# Fitting a nanobody to a putative nickel-responsive regulator

A methionine, with its long and flexible sulfur-bearing side chain, sits between a serine and a histidine in a β-strand of our target, a putative nickel-responsive regulator from unclassified Candidatus Aminicenantes.

Target sequence: METVTRFSISVNSELLKKYDFLLKKIGYSNRSEAIRDLIRERLAQEEWQDSQKKVVAVLSLVYNHQTRELTEVLNRIQHRHVEAVIASMHIHLDEHNCLEVIILKGSASQVEKIAHELITTRNVKHGQLIKTTTGTDIP

The binder is a nanobody of 114 residues, which starts as: QVQLQESGGGLVQAGGSLRLSCAASGSSIIILLAGWYRQAPGKQREFVAISALRVLIYAGSVKGRFTISRDNAKNTVYLQMNSLEPEDTAVYYCNVNRRMKQYWGQGTQVTVSA

In silico complex, binder last:
Amino acid sequence: METVTRFSISVNSELLKKYDFLLKKIGYSNRSEAIRDLIRERLAQEEWQDSQKKVVAVLSLVYNHQTRELTEVLNRIQHRHVEAVIASMHIHLDEHNCLEVIILKGSASQVEKIAHELITTRNVKHGQLIKTTTGTDIP
Amino acid sequence: QVQLQESGGGLVQAGGSLRLSCAASGSSIIILLAGWYRQAPGKQREFVAISALRVLIYAGSVKGRFTISRDNAKNTVYLQMNSLEPEDTAVYYCNVNRRMKQYWGQGTQVTVSA
């Protein structure tokens, strides 16, 4: 039952050349594929503005794994939010640094609150919340 | 209860390509967070690539050459390895994480000759 609509646009030639070069560099096979991904990304951003929708995010944290108390604090925070923390992976980057990758699901405000709590934990070196979508409302 | 089976390893000349597969078996599962790791002889196991939903993370040494992907209908994770170099020689392991429980495969050998 999915249909396809075709349309065209006018784009400045120099801008399009730069875009085409970028697409080849990063591995898109054609413009249509890249544009569909741009459209999906913009719609996903709108989902994050709807307080009634469930959203999904990936949180990355970098911290020193030799700090035992920090690991225990981060684990306690995640366990307090067990319904929203749906997966996590701990990666040893080097002798001193760990990367933790956490998948969060919940309302946008809940996900942002949890991410903020984790990122602002003392001795976390870096944290990034990558907003995404379940894809339920984006064909 | 999840079992992982890697395949697709082998011997290849430098500059060549291989595609590794990691099939998950057991109860019907949805793979949300998966990764590839490798261990060269005498070295510690190191991170290669992670797929967290639509977010892909690569080790610096493989970025631009390796691509992680997955097929949720087949519960399978892939690692496409292009432009292989002798330093990519290692046993490659797949890992799947769900609710803080990790599952590891048995590993598949990749050998890149000069």
């Amino acid at each position: 039952m999915e249909t396809v609509t075709r349309f065209s646009i006018s784009v400045n030639s120099e801008l399009l050349k730069k875009y085409d070069f970028l697409l080849k560099k990063i591995g898109y096979s054609n413009r249509s594929e890249a544009i569909r991904d741009l459209i999906r990304e913009r719609l996903a951003q709108e989902e994050w503005q709807d307080s009634q929708k469930k959203v999904v995010a990936v949180l990355s944290l970098v911290y020193n794994h030799q700090t035992r108390e920090l690991t225990e604090v981060l684990n306690r925070i995640q366990h307090r939010h067990v319904e929203a923390v749906i997966a996590s992976m701990h990666i040893h980057l080097d002798e001193h640094n760990c990367l933790e990758v956490i998948i969060l699901k919940g309302s946008a405000s809940q996900v942002e609150k949890i991410a903020h709590e984790l990122i602002t934990t003392r001795n976390v070196k870096h944290g990034q919340l990558i907003k995404t979508t379940t894809g339920t409302d984006i064909p | 209860q999840v079992q992982l089976q890697e395949s697709g390893g082998g011997l290849v000349q430098a500059g060549g390509s291989l595609r590794l597969s990691c099939a998950a078996s057991g109860s019907s599962i949805i793979i949300l967070l998966a990764g590839w790791y490798r261990q060269a002889p005498g070295k510690q196991r190191e991170f290669v690539a992670i797929s967290a939903l639509r977010v892909l993370i690569y080790a610096g040494s493989v970025k631009g050459r390796f691509t992680i992907s997955r097929d949720n209908a087949k519960n399978t994770v892939y690692l496409q390895m292009n432009s292989l170099e002798p330093e990519d020689t290692a046993v490659y392991y797949c890992n799947v994480n769900r609710r803080m429980k990790q599952y590891w495969g048995q590993g598949t050998q990749v050998t890149v000759s000069a």

Every statement about binding here is drawn from computed structures, with no experiment behind it. Numbering runs sequentially along each chain and follows no antibody scheme. Mutations are always in the binder, and each design is compared with the baseline, the best design so far. The first baseline is the starting nanobody, which the prediction cannot place reliably on the target.

## 1. Leu32→Gln, Leu53→Met, Arg99→Gln

Q: What happens with one mutation in each binding loop: Leu32→Gln in CDR1, Leu53→Met in CDR2 and Arg99→Gln in CDR3?

A: The design comes out behind in the prediction. It gives up a hydrophobic side chain and a positive charge, but neither version has a trustworthy pose, so contacts cannot explain the result.

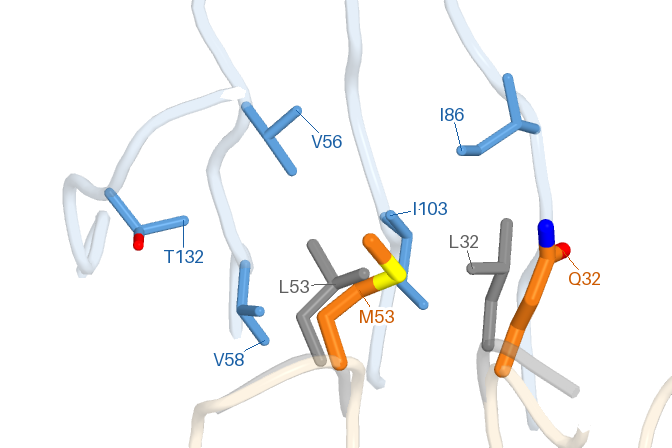
Leu53→Met and Leu32→Gln, with old side chains in gray, new ones in orange, and target Val56, Val58, Ile86 and Ile103 in blue. Throughout, dashed lines are the polar contacts of just the one model drawn; the description keeps to bonds found in a majority of the models.

## 2. Leu33→Ala, Ala52→Val

Q: Suppose Leu33→Ala removes bulk from CDR1 while Ala52→Val adds some to CDR2. Which way does the prediction move?

A: Predicted affinity is lower. Both positions stay nonpolar, and the nanobody still finds no dependable placement, leaving no contacts to interpret.

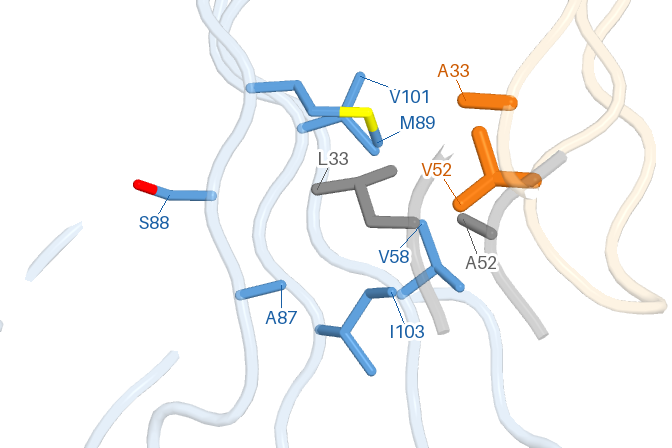
Ala52→Val and Leu33→Ala, with target Val58, Ala87, Ser88, Met89, Val101 and Ile103.

## 3. Leu33→Phe, Leu53→Gln, Arg54→Lys

Q: How does an aromatic ring in CDR1, Leu33→Phe, fare alongside Leu53→Gln and Arg54→Lys in CDR2?

A: This combination comes out behind the baseline in the prediction. Position 53 turns polar and position 54 keeps its charge, but both poses are too uncertain to suggest a cause.

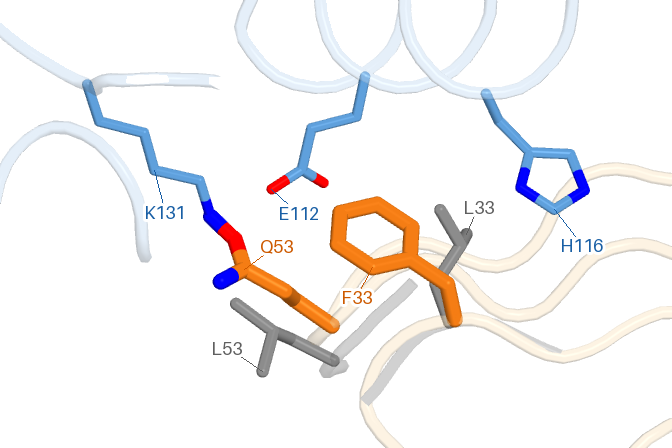
Leu33→Phe and Leu53→Gln, the old binder laid onto the new pose, with target Glu112, His116 and Lys131.

## 4. Gly35→Phe, Ala52→Trp

Q: What if two tiny residues become large aromatics, through Gly35→Phe in CDR1 and Ala52→Trp in CDR2?

A: The result is lower predicted affinity. The extra hydrophobic surface brings no credible pose to examine, and the starting sequence remains the baseline.

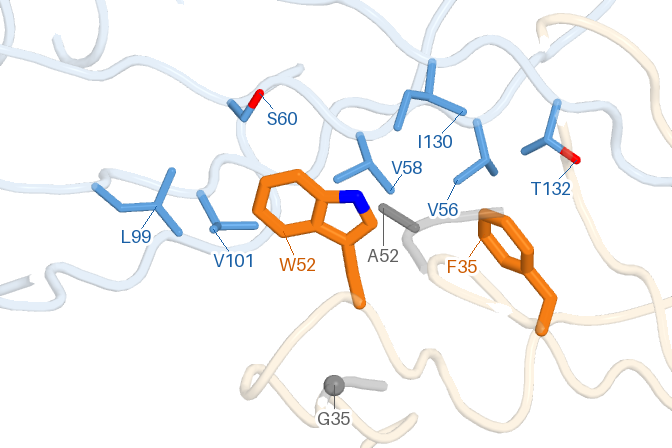
Ala52→Trp and Gly35→Phe, with target residues including Val58, Ser60, Leu99, Val101 and Ile130.

## 5. Asn97→Ser

Q: What comes of trading an amide for a hydroxyl in CDR3, with Asn97→Ser?

A: The design comes out far ahead in the prediction. The nanobody now takes a defined pose, in which its Ser97 hydrogen-bonds to the backbone of target Ser88. A short polar side chain plausibly fits close to this strand where asparagine cannot. Ser97 is carried forward in the new baseline.

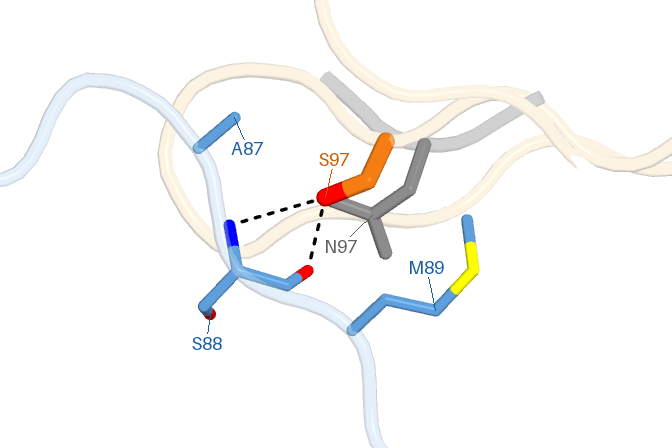
Asn97→Ser, with target Ala87, Ser88 and Met89.

## 6. Leu33→Thr

Q: How does the interface respond to Leu33→Thr in CDR1?

A: The modelled interface deteriorates sharply. In the baseline, Leu33 rests against target Ala87, Ser88 and Met89, and with threonine the pose becomes unreliable. Shorter, β-branched and partly polar, threonine probably cannot cover that stretch of strand as leucine does.

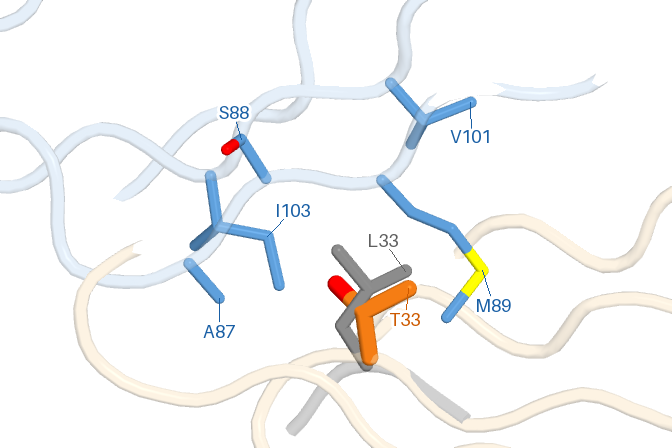
Leu33→Thr, laid onto the earlier pose, with target Ala87, Ser88, Met89, Val101 and Ile103.

## 7. Ser97→Gln

Q: Glutamine, like serine, can form hydrogen bonds. What does Ser97→Gln do in CDR3?

A: Predicted affinity is far lower. Serine's bond to the backbone of target Ser88 gives way to an uncertain placement of the whole nanobody. Since neither asparagine nor glutamine supports a clear pose, the likely lesson is that this position has little room for an amide.

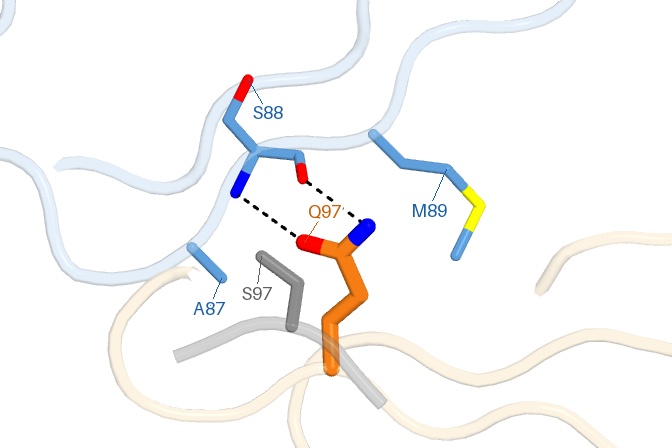
Ser97→Gln, with target Ala87, Ser88 and Met89.

## 8. Leu53→Gly

Q: What follows when Leu53→Gly removes a side chain from CDR2?

A: The design falls far behind in the prediction. Leu53 lies against a hydrophobic patch formed by target Val56, Val58 and Ile103, and without it no firm pose remains. Lost nonpolar contact may be responsible, as may the freedom glycine gives the loop.

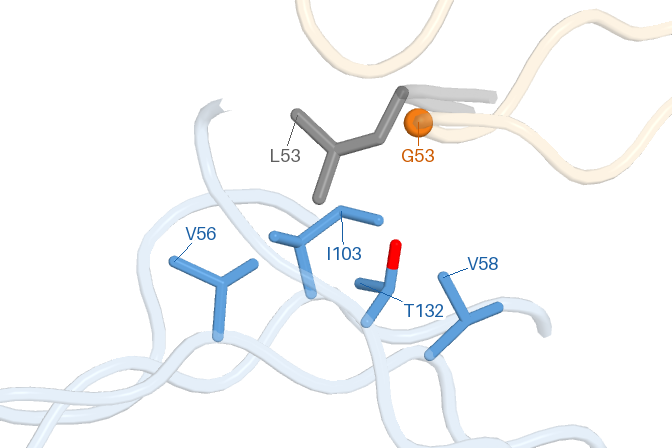
Leu53→Gly, with target Val56, Val58, Ile103 and Thr132.

## 9. Ala34→Leu, Arg54→Val

Q: Where do two more hydrophobic residues lead, with Ala34→Leu in CDR1 and Arg54→Val in CDR2?

A: They lead to lower predicted affinity. Position 34 only grazes target Met89, as either alanine or leucine. Arg54 forms a salt bridge with target Asp37, although it also sits near the positive target Arg40, whereas valine merely brushes target Thr132. Losing the bridge may matter, but the two mutations are not tested apart.

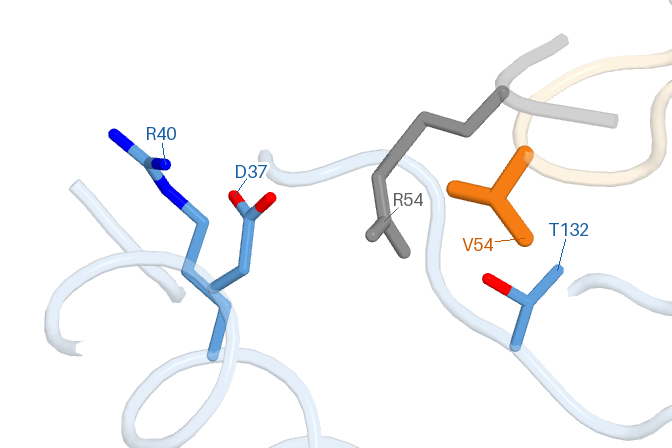
Arg54→Val, with target Asp37, Arg40 and Thr132.

## 10. Leu32→Tyr, Leu33→Phe, Asn95→Leu

Q: What about neighbouring rings in CDR1, Leu32→Tyr and Leu33→Phe, together with Asn95→Leu in CDR3?

A: The modelled interface deteriorates greatly, leaving no reliable pose. In the baseline, Leu32 has only marginal contact with target Ile86 and Ile103, as does Asn95 with target Met89. Leu33 is the most closely engaged, so a ring crowding target residues 87 to 89 is a reasonable suspect, though an unproven one.

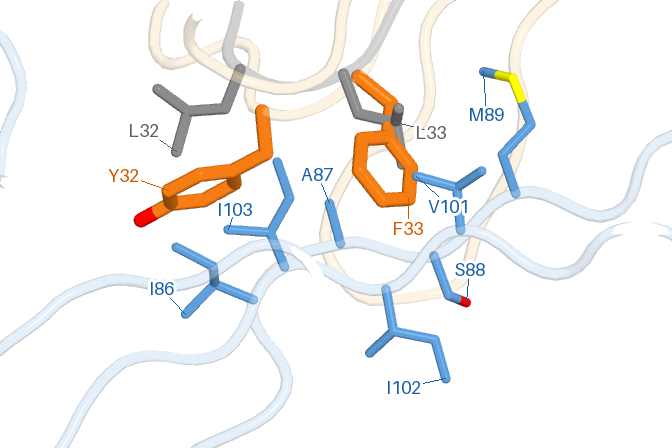
Leu33→Phe and Leu32→Tyr, laid onto the earlier pose, with target Ile86 to Met89 and Val101 to Ile103.

## 11. Ile31→Leu, Ile57→Phe, Arg99→Asp

Q: How do Ile31→Leu in CDR1, Ile57→Phe in CDR2 and the charge reversal Arg99→Asp in CDR3 add up?

A: The modelled interface improves. Where Ile57 meets target Leu99, phenylalanine also spreads over target Val58, Ser60 and Val101. Position 31 makes no lasting contact either way, and position 99 goes from a backbone-to-backbone hydrogen bond with target Ile86 to a light touch. A broad ring on a largely nonpolar surface is a plausible explanation, but it is not isolated. All three mutations join the baseline.

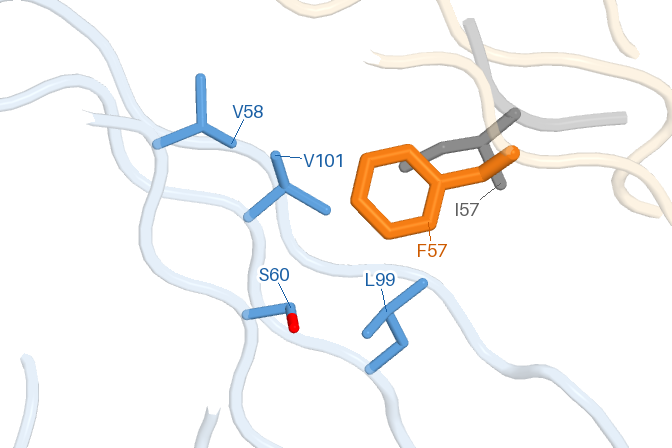
Ile57→Phe, with target Val58, Ser60, Leu99 and Val101.

## 12. Ile29→Val, Arg54→Glu, Met100→Thr

Q: What results from reversing a CDR2 charge with Arg54→Glu, accompanied by Ile29→Val in CDR1 and Met100→Thr in CDR3?

A: Predicted affinity is essentially unchanged, and the baseline stands. Arg54 presses against the like-charged target Arg40, while glutamate has no persistent partner. Met100 leans on target His79, while threonine only skims target Val85, Ile86 and Ser88. Position 29 has no stable contact in either form. Relieved repulsion and lost packing may cancel.

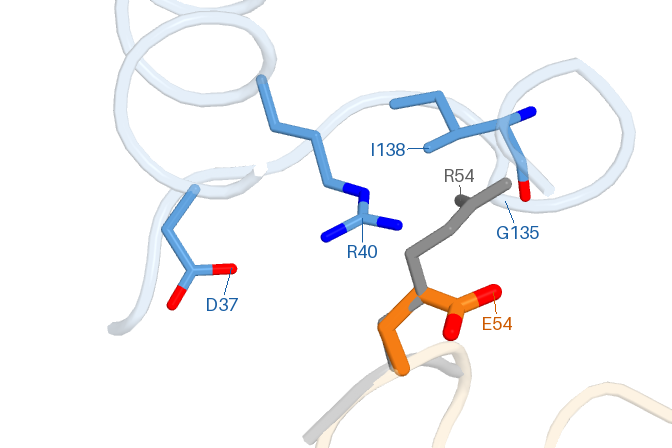
Arg54→Glu, with target Asp37, Arg40, Gly135 and Ile138.

## 13. Arg54→Glu, Asn95→Val

Q: And if Arg54→Glu is paired with Asn95→Val in CDR3?

A: Predicted affinity is higher. Valine settles against target Met89, which asparagine hardly reaches, giving that nonpolar side chain a matching partner. Glu54 lightly touches target Thr132, and the like-charge encounter with target Arg40 is gone. Either change may contribute, and both pass into the baseline.

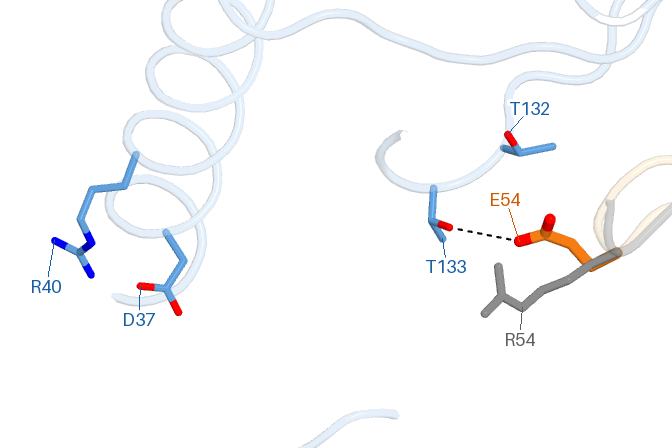
Arg54→Glu, with target Asp37, Arg40, Thr132 and Thr133.

## 14. Leu33→Phe, Ile50→Leu, Phe57→Ala

Q: What is the effect of redistributing hydrophobic bulk, with Leu33→Phe in CDR1 and Ile50→Leu and Phe57→Ala in CDR2?

A: The prediction puts this design far behind, with no convincing pose. Three contact areas change at once: Leu33 against target residues 87 to 89, Ile50 against target Met89 and Ile91, and Phe57 against target Ser60, Leu99 and Val101. The loss cannot be divided among them, but it suggests that shape matters as well as hydrophobicity.

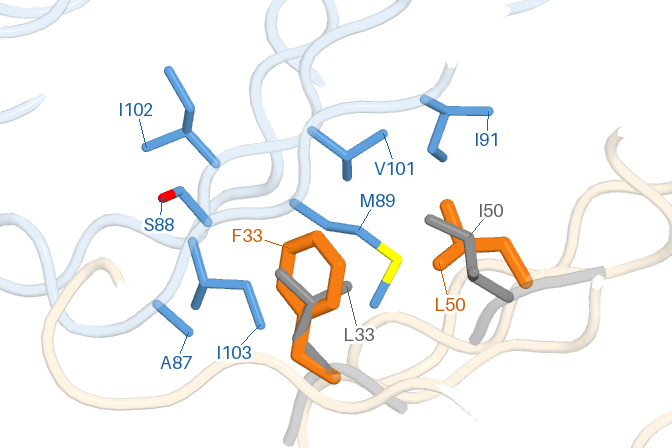
Leu33→Phe and Ile50→Leu, with target residues including Ala87, Ser88, Met89 and Ile91.

## 15. Leu53→Glu, Glu54→His, Val55→Lys

Q: How does CDR2 take three consecutive mutations, Leu53→Glu, Glu54→His and Val55→Lys?

A: The modelled interface deteriorates. Position 53 shifts from target Val58 and Ile103 to target Val56 and Val58, and position 55 keeps target Ile130 but loses Val58. Position 54 trades its faint contact with target Thr132 for a closer one with target Arg40, and binder Leu33 gains target Ile103. Placing charges against nonpolar side chains probably costs more than these additions repay.

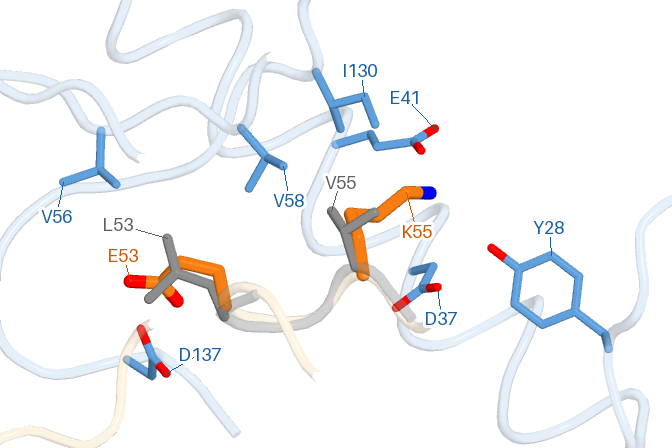
Leu53→Glu and Val55→Lys, the old binder laid onto the new pose, with target residues including Asp37, Val56, Val58 and Ile130.

## 16. Met100→Asn, Gln102→Phe

Q: What happens in CDR3 when Met100→Asn adds an amide and Gln102→Phe replaces one with a ring?

A: The pair comes out behind in the prediction. Met100 lies along target Gln78, His79 and Val85, whereas asparagine just grazes target Ile86 and Ala87. Binder Asp99 also loses a backbone hydrogen bond to target Ile86, present in the current baseline. These losses seem to outweigh the gains: Phe102 engages target Met89 more fully than glutamine does, and binder Leu32, Leu33 and Glu54 add contacts with target Ala87, Ile103 and Thr132 respectively, the last a hydrogen bond.

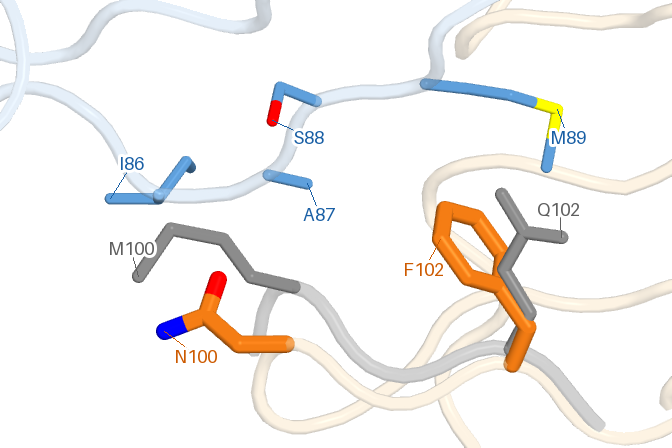
Met100→Asn and Gln102→Phe, the old binder laid onto the new pose, with target Ile86 to Met89.

## 17. Ile30→Ser, Leu33→Pro, Phe57→Leu

Q: Where do Ile30→Ser and Leu33→Pro in CDR1, plus Phe57→Leu in CDR2, leave the design?

A: Its predicted affinity is much lower. Serine gives up Ile30's contact with target Pro139. Leu57 keeps target Leu99 but misses Ser60 and Val101, and binder Ala52 loses target Val58. Proline retains target Ala87 and Met89 while exchanging Ser88 for Ile103, and it may strain the binder's backbone. Binder Ser97 gains target Met89, apparently too little to compensate. No single mutation can be blamed.

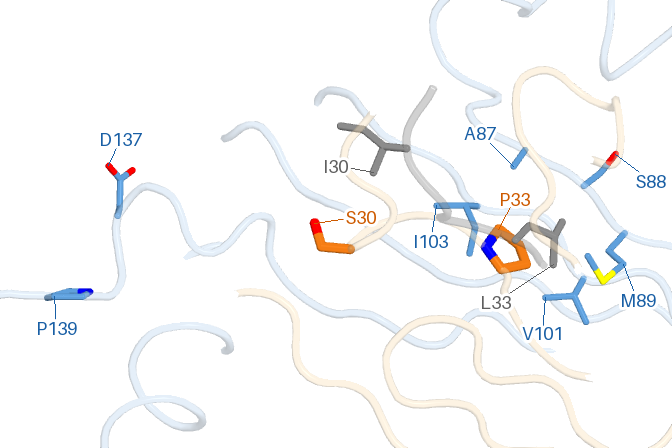
Leu33→Pro and Ile30→Ser, with target residues including Ala87, Ser88, Met89, Ile103 and Pro139.

## What this target asks of a binder

Design 13 is the best overall, carrying Ile31→Leu, Arg54→Glu, Ile57→Phe, Asn95→Val, Asn97→Ser and Arg99→Asp. It comes out far ahead of the start in the prediction, with an interface modelled at moderate confidence.

Its sequence: QVQLQESGGGLVQAGGSLRLSCAASGSSIILLLAGWYRQAPGKQREFVAISALEVLFYAGSVKGRFTISRDNAKNTVYLQMNSLEPEDTAVYYCVVSRDMKQYWGQGTQVTVSA

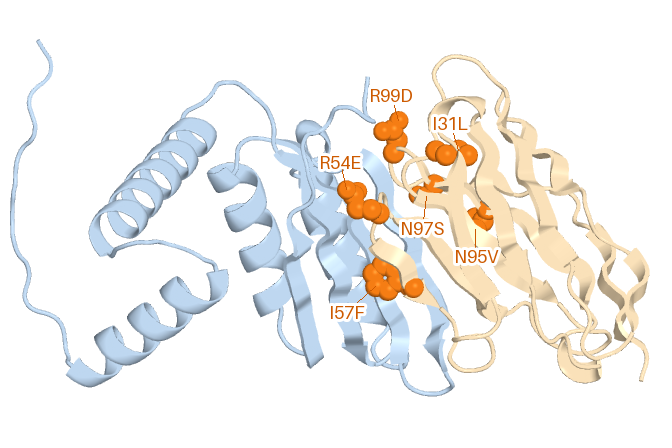
The final complex, with the target pale blue, the binder pale orange, and side chains that differ from the start as orange spheres.

Along the target strand bearing Met89, the predictions favor a small hydrogen-bonding residue amid aliphatic ones. Binder Ser97 bonds to the backbone of target Ser88, while binder Leu33, Ile50 and Val95 gather around the methionine. Binder Asp99 pairs with target Ile86 through its backbone, as arginine also can, and framework Phe47 covers target Ile91 and Leu93.

In CDR2, they favor nonpolar side chains: Ala52 and Leu53 against target Val58 and Ile103, Val55 against target Val58 and Ile130, and a ring at position 57 over target Ser60, Leu99 and Val101. Elsewhere, binder Met100 reaches the target's helical Gln78 and His79, and binder Ile30 and Leu32 meet target Pro139 and Ile138.

The clearest cautions, from single mutations, are against an amide at binder position 97, threonine at 33 and glycine at 53. Combined mutations argue more tentatively against a ring at 33, charges at 53 and 55, and a smaller residue at 57. Overall, the predictions favor closely fitted hydrophobic side chains around a serine that reaches the target's backbone.